# Nanobody contacts on a DUF7660 domain

A binder at this site faces a mixed surface: acidic side chains, which are costly to bury without a polar partner, lie among aromatic and aliphatic ones that favor close packing. The target is a DUF7660 domain-containing protein from Bacteroidaceae, and the binder is a 116-residue nanobody. All structures and binding outcomes here come from computational prediction, and none has been measured.

Target sequence: MTMDCISKRIEEISSKKAFLAFLDELNSSFLKNSEEWENRTIDEFLNAMQSWIEDYSSSEFNDIDWGKVDYSLLARILYMGKIYE

Starting nanobody: QVQLVESGGGLVRTGGSLRLSCAASGSTEHLGSMKWYRQAPGLQREWIATISRKGDVRYASSVEGRFTGSRENEETVYLYLNNLEPEDTAVYYCEVFNQFLFETYWGQGTQVTVSS

Computed backbone of the complex, before any changes:
Amino acid sequence: MTMDCISKRIEEISSKKAFLAFLDELNSSFLKNSEEWENRTIDEFLNAMQSWIEDYSSSEFNDIDWGKVDYSLLARILYMGKIYE
Amino acid sequence: QVQLVESGGGLVRTGGSLRLSCAASGSTEHLGSMKWYRQAPGLQREWIATISRKGDVRYASSVEGRFTGSRENEETVYLYLNNLEPEDTAVYYCEVFNQFLFETYWGQGTQVTVSS
Repeated sequence: MTMDCISKRIEEISSKKAFLAFLDELNSSFLKNSEEWENRTIDEFLNAMQSWIEDYSSSEFNDIDWGKVDYSLLARILYMGKIYE
Repeated sequence: QVQLVESGGGLVRTGGSLRLSCAASGSTEHLGSMKWYRQAPGLQREWIATISRKGDVRYASSVEGRFTGSRENEETVYLYLNNLEPEDTAVYYCEVFNQFLFETYWGQGTQVTVSS
């Protein structure tokens, strides 16, 4: 249940401190539970980030101003690196 | 919006088998991996299996070798529970993340009860 709130947690990342905590959690997730990751190598992770950005930004669902990057968007992109397929 | 409905639970004796299913409806175009969890009374929800969009399955060590997951299509997955033990008694939940809506969805759960 607590892991189910990732979208809310990412939306709340609005500071350098919160973003660094997110990165630590993401790194710990890989070290402890890499089998839950869809993308488990550096190239897969980077390709997933790129593919999600391209697909989402060109879709009818896009609600992001891609001219303005903040901590929440960075965290979302990193999370999609983990799971986007 | 995505709705998940699990089914197939029931009462079974030790050593028995069940097939659970989970069906998604609504905004299903961008679903990612579908996951199975379970929760016994008084315990924390436990991850059991993840079934990728391509149908690859990963299992928790507690069920590996006894449970088998499969994916029929982007909206439907199964979990075959074999050699059931009383400790497998729990509500089994399906979970999916919509990669474009950026939301996690859960089903209502289906009860599995294993009697000795």

Numbering is sequential along each chain and follows no antibody scheme. Each candidate carries swaps in the nanobody and is compared with the parent, the best design up to that point.

## CDR3 and the target's aromatic face

The first candidate combines Gly32Ala, Ser52Leu, Phe100Ser and Phe102Thr, and is a predicted downgrade to binding. In the parent, Phe100 lies against the target's Trp52, Asp55, Tyr56, Ser59, Phe61 and Tyr84, while Phe102 covers target Ser7, Ile10, Arg76, Tyr79 and Met80. Ser100 keeps only Phe61, and Thr102 reaches just Trp52 and Met80. Leu52 gains packing on target Glu38 and Glu85, while Ala32 changes little. Losing both rings plausibly outweighs that gain, though no swap is isolated.

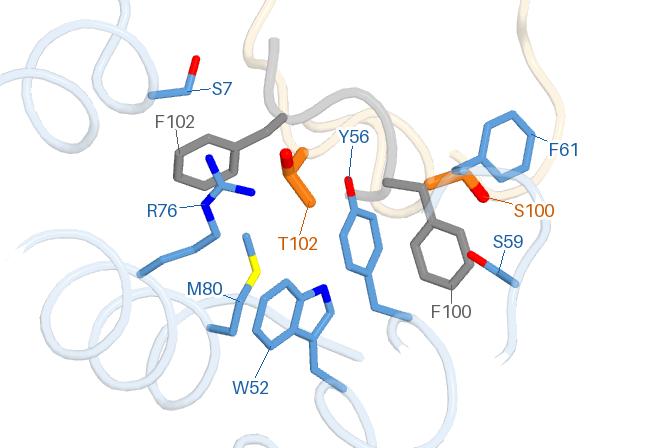
Phe102Thr and Phe100Ser near target Trp52, Tyr56, Phe61 and Met80, with old side chains gray, new ones orange and target residues blue. Throughout, dashed lines are the polar contacts of just the one model drawn; the text goes by what most predictions agree on, which may be fewer bonds.

With Phe102Leu alone, the binder is a weaker predicted hit than the parent. Leucine retains only target Ser7, suggesting that it is too small to span the ring's patch.

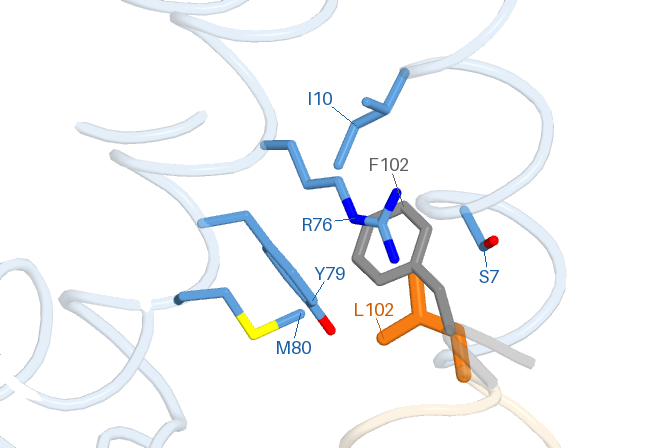
Phe102Leu beside target Ser7, Ile10, Arg76, Tyr79 and Met80.

The computed consequence of Phe100Met is weakened binding. Methionine preserves much of the packing but loses target Trp52 and Ser59. In this pose, a flexible chain seems a poor substitute for a flat ring.

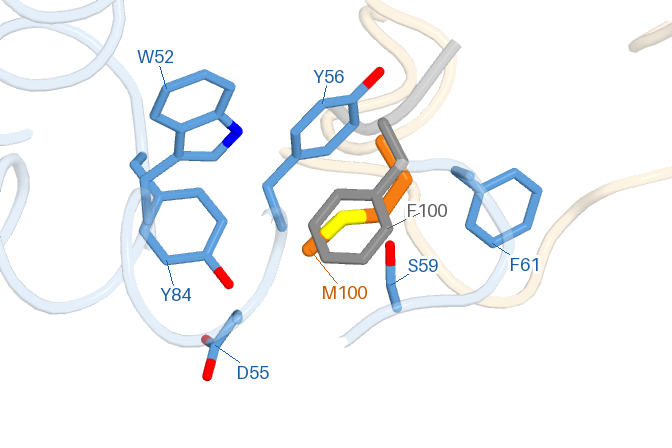
Phe100Met against target Trp52, Asp55, Tyr56 and Phe61.

Set against the parent, Phe102Glu is inferior in modelled binding. Glutamate forms a salt bridge with target Arg76 and still touches Met80, but gives up Ser7, Ile10 and Tyr79. The ion pair apparently does not repay the lost nonpolar contact.

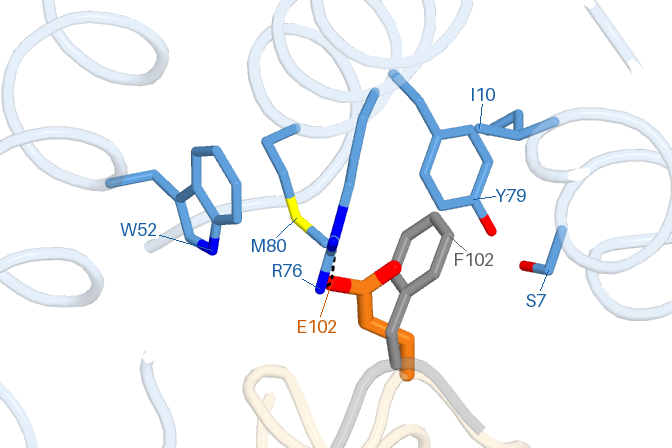
Phe102Glu among target Ile10, Arg76, Tyr79 and Met80.

The predicted interface for His30Gly, Arg53Lys, Gln99Arg and Phe100Ser together is likely better than the parent's, and this candidate becomes the parent. The binder settles into a different pose. Gln99 touched target Trp52, Met80, Tyr84 and Glu85; Arg99 now forms a salt bridge with Asp55 and hydrogen bonds to Tyr84 and the Glu85 backbone. Positions 30 and 53 let go of target Phe61 and Glu85, respectively, and Ser100 only grazes Phe61.

The binder's Phe102 moves onto target Trp52, Asp55, Tyr56, Ser59 and Phe61, largely the face that Phe100 vacated. This replacement ring may explain why serine is tolerated here, whereas the first candidate removed both rings. Credit belongs to the swaps as a set.

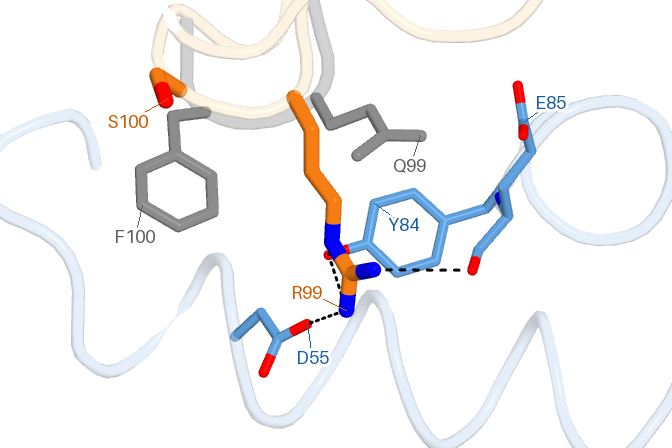
Gln99Arg and Phe100Ser near target Asp55, Tyr84 and Glu85, with the old binder laid onto the new pose.

## Position 97 and target Met80, Ile83 and Tyr84

Phe97Gly, Arg99Leu, Ser100Asn and Glu103Val amount to a large predicted downgrade. Phe97 rested on target Met80, Ile83 and Tyr84, where glycine makes no lasting contact. Leu99 packs on Met80 and Tyr84 but cannot reproduce arginine's polar bonds. Asn100 meets target Phe61 and Val103 brushes Met1, while the pose shifts and the binder's Phe102 loses much of its packing.

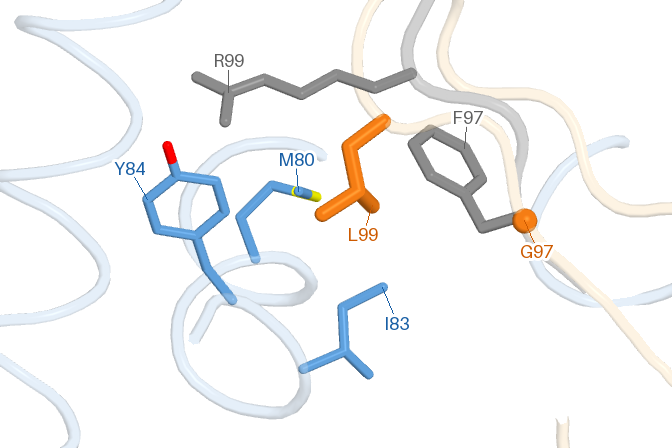
Arg99Leu and Phe97Gly near target Met80, Ile83 and Tyr84, with the old binder laid onto the new pose.

The binder with only Phe97Leu is a much weaker predicted hit than the parent. Leucine holds target Ile83 but loses Met80 and Tyr84. The pose moves, and the binder's Arg99 parts from target Asp55, so the ring at 97 probably helps position the rest of the loop.

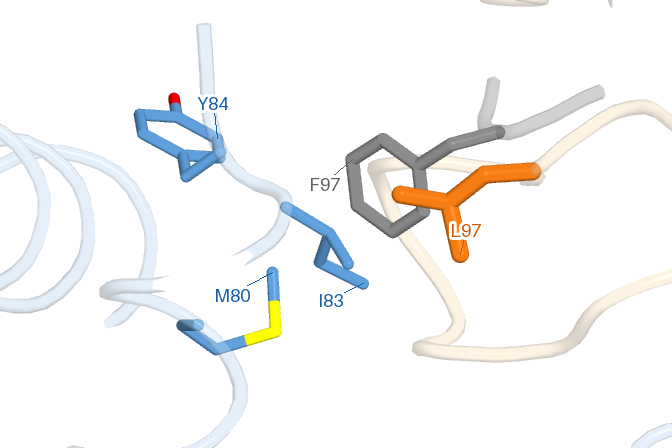
Phe97Leu beside target Met80, Ile83 and Tyr84.

Phe97Tyr strengthens computed binding and is carried into the new parent. Tyrosine keeps the ring and the same target partners, Met80, Ile83 and Tyr84. No new hydrogen bond appears for its hydroxyl, so the contacts leave the gain unexplained.

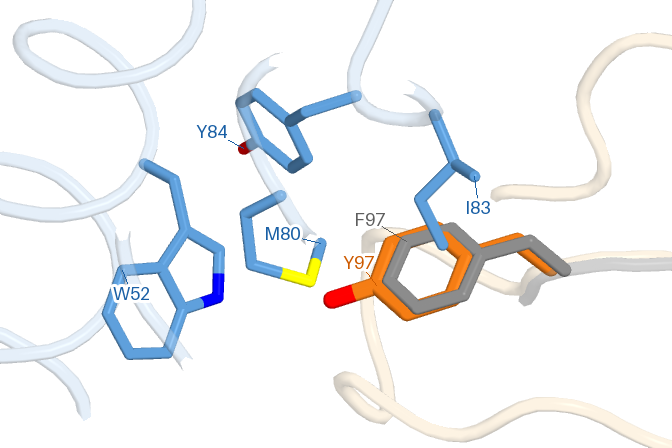
Phe97Tyr with target Trp52, Met80, Ile83 and Tyr84.

## The acidic patch and the CDR3 contacts

The variant with Thr50Ser, Arg58Leu, Arg99Ile and Leu101Phe is far inferior to the parent in predicted binding. It yields no reliable pose, so its contacts cannot be read. In the parent, Arg58 pairs with target Glu38 and bonds to the backbone of Glu35 and Trp37, Thr50 skims Glu38, and Leu101 sits on Phe61. Removing both arginines from an acidic surface is a plausible cause.

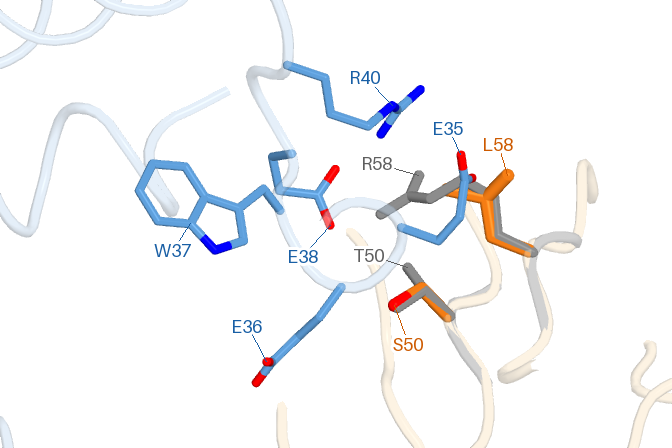
Arg58Leu and Thr50Ser near target Glu35, Trp37 and Glu38, with the variant laid onto the parent's pose.

The modelled interface for Tyr97Phe, Arg99Gln, Leu101Ile and Phe102Leu is likely far worse than the parent's. In a shifted pose, Phe97 misses target Tyr84, and neutral Gln99 lacks the salt bridge to Asp55. Ile101 stays on target Phe61, while Leu102 trades Asp55, Ser59 and Phe61 for Arg76 and Met80. Any of these losses could contribute.

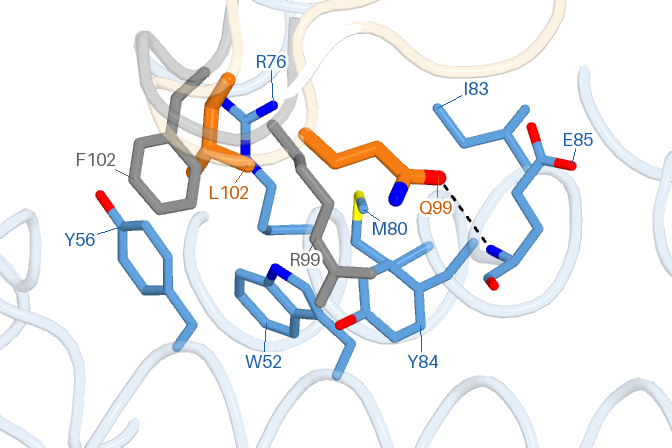
Phe102Leu and Arg99Gln near target Trp52, Tyr56, Tyr84 and Glu85, with the old binder laid onto the new pose.

Gly32Leu, Ser33Ala, Thr50Ile and Tyr59Phe together are an expected downgrade to binding. Leu32 and Ile50 add packing on target Glu85 and Glu36, and Phe59, like the tyrosine before it, hardly meets Glu35. Ala33 loses serine's hydrogen bonds to target Glu85, and the binder's Lys35 switches from Glu38 to Glu36. Nonpolar contact with carboxylates probably compensates poorly for lost hydrogen bonds.

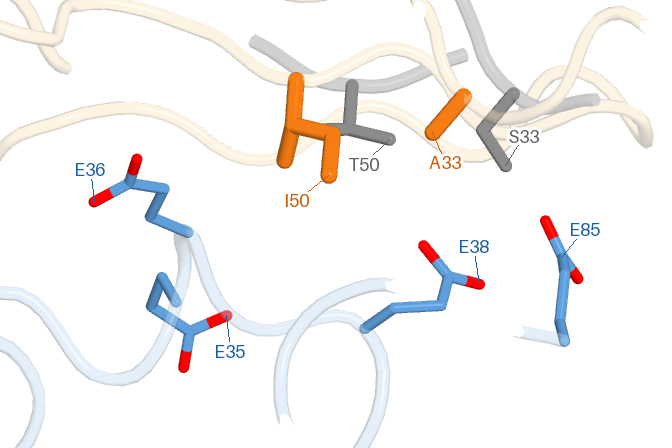
Ser33Ala and Thr50Ile near target Glu36, Glu38 and Glu85.

## Positions 99 to 102 and their surroundings

A binder with Gly32Val, Ser100Lys, Leu101Phe and Phe102Tyr is a far weaker predicted hit than the parent. Tyr102 keeps the ring's packing and adds a hydrogen bond to the backbone of target Asp55. Val32 presses on target Glu85, while positions 100 and 101 meet Phe61 much as before. These contacts do not account for the drop.

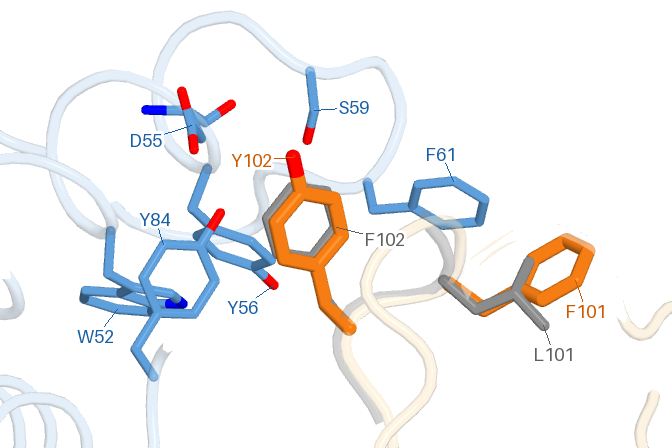
Phe102Tyr and Leu101Phe against target Trp52, Asp55, Tyr56 and Phe61.

The predicted consequence of Arg99His, Leu101Ala, Phe102Leu and Thr104Ser is greatly weakened binding. The pose changes, and His99, shorter and mostly neutral, keeps only packing on target Tyr84. Ala101 loses target Phe61, Leu102 touches just Tyr56 and Arg76, and the marginal contact at 104 moves from Ile83 to Ser7. The smaller side chains seem unable to fill the site.

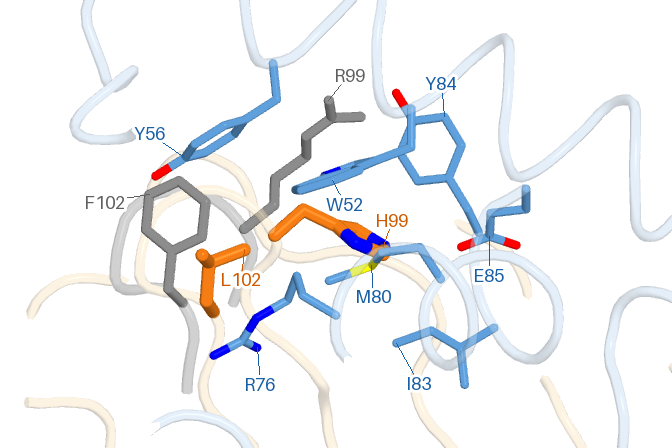
Phe102Leu and Arg99His near target Trp52, Tyr56, Arg76 and Tyr84, with the old binder laid onto the new pose.

Set against the current parent, Phe102Leu alone is far inferior in computed binding. Of the target face running from Trp52 to Phe61, leucine holds only Tyr56. Hydrophobicity thus appears insufficient without the breadth of a ring.

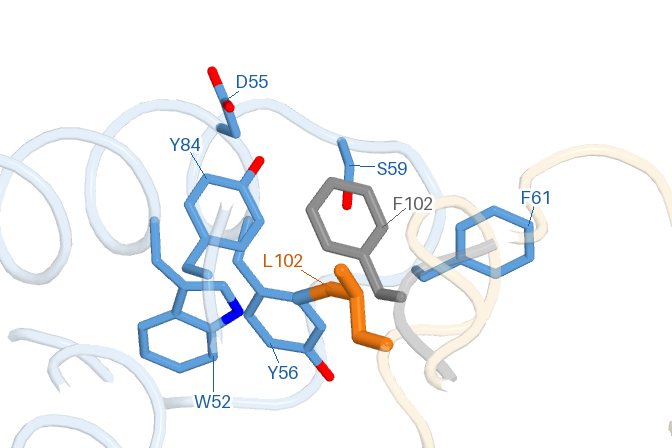
Phe102Leu facing target Trp52, Asp55, Tyr56, Ser59 and Phe61.

The predicted interface for Phe102Lys is likely far worse than the parent's, and no dependable pose emerges. Although target Asp55 is nearby, a flexible, charged chain presumably cannot replace ring packing on this largely aromatic face.

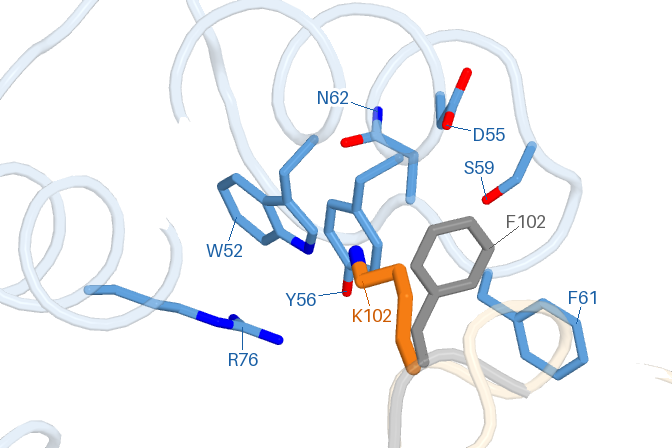
Phe102Lys near target Trp52, Asp55, Tyr56 and Phe61, with the variant laid onto the parent's pose.

Lys35Leu, Arg99Tyr, Ser100Asp and Leu101Val make a large downgrade to predicted binding. Leu35 loses the salt bridge to target Glu38. Tyr99 packs on target Met80, Ile83 and Tyr84 and bonds to the Ile83 backbone, but abandons Asp55. As the pose shifts, Asp100 takes over from position 101 on target Phe61. Removing positive charges while adding a negative one probably suits this acidic site poorly.

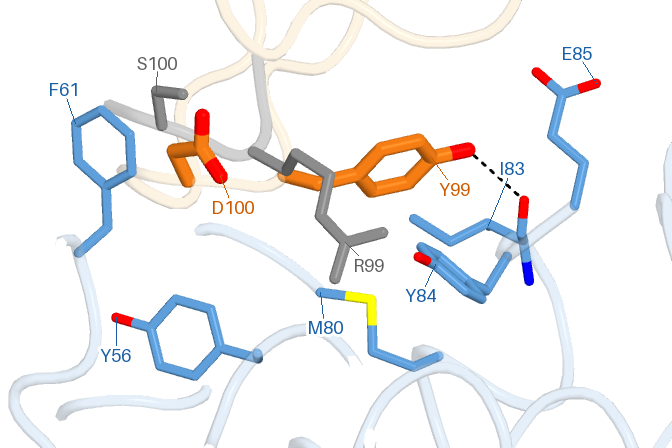
Arg99Tyr and Ser100Asp near target Phe61, Met80, Ile83 and Tyr84, with the old binder laid onto the new pose.

## What the target asks of a binder

The best design carries His30Gly, Arg53Lys, Phe97Tyr, Gln99Arg and Phe100Ser. Its predicted binding is far better than that of the starting nanobody, and its modelled interface is moderately confident.

Final nanobody: QVQLVESGGGLVRTGGSLRLSCAASGSTEGLGSMKWYRQAPGLQREWIATISKKGDVRYASSVEGRFTGSRENEETVYLYLNNLEPEDTAVYYCEVYNRSLFETYWGQGTQVTVSS

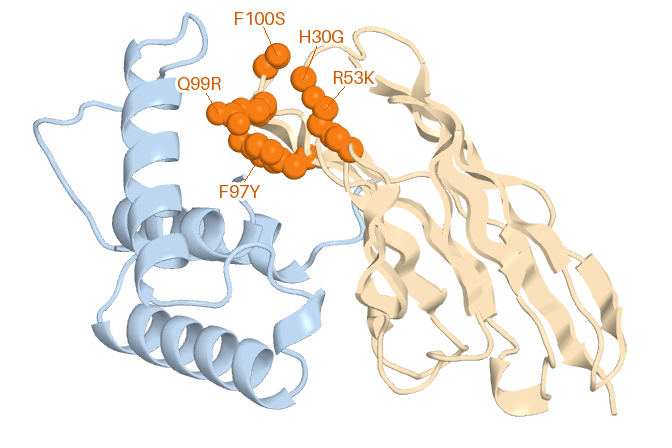
The final complex, with the target pale blue, the binder pale orange and side chains that differ from the start as orange spheres.

The predictions favor two aromatic anchors in CDR3: tyrosine at 97 on the target's Met80, Ile83 and Tyr84, and phenylalanine at 102 on its Trp52, Tyr56 and Phe61. Single swaps support both. Leu101 adds packing on target Phe61, and position 100 can be small when Phe102 covers the aromatic face.

Around these anchors, the predictions favor polar partners for the target's acids: Arg99 for Asp55, Lys35 and Arg58 for Glu38, Ser33 for Glu85, and Tyr37 for Glu36. That evidence rests on modelled contacts and combined swaps, so it is less firm. The predictions weigh against leucine at either anchor, a charge at 102, and trading the binder's salt bridges and hydrogen bonds for nonpolar packing.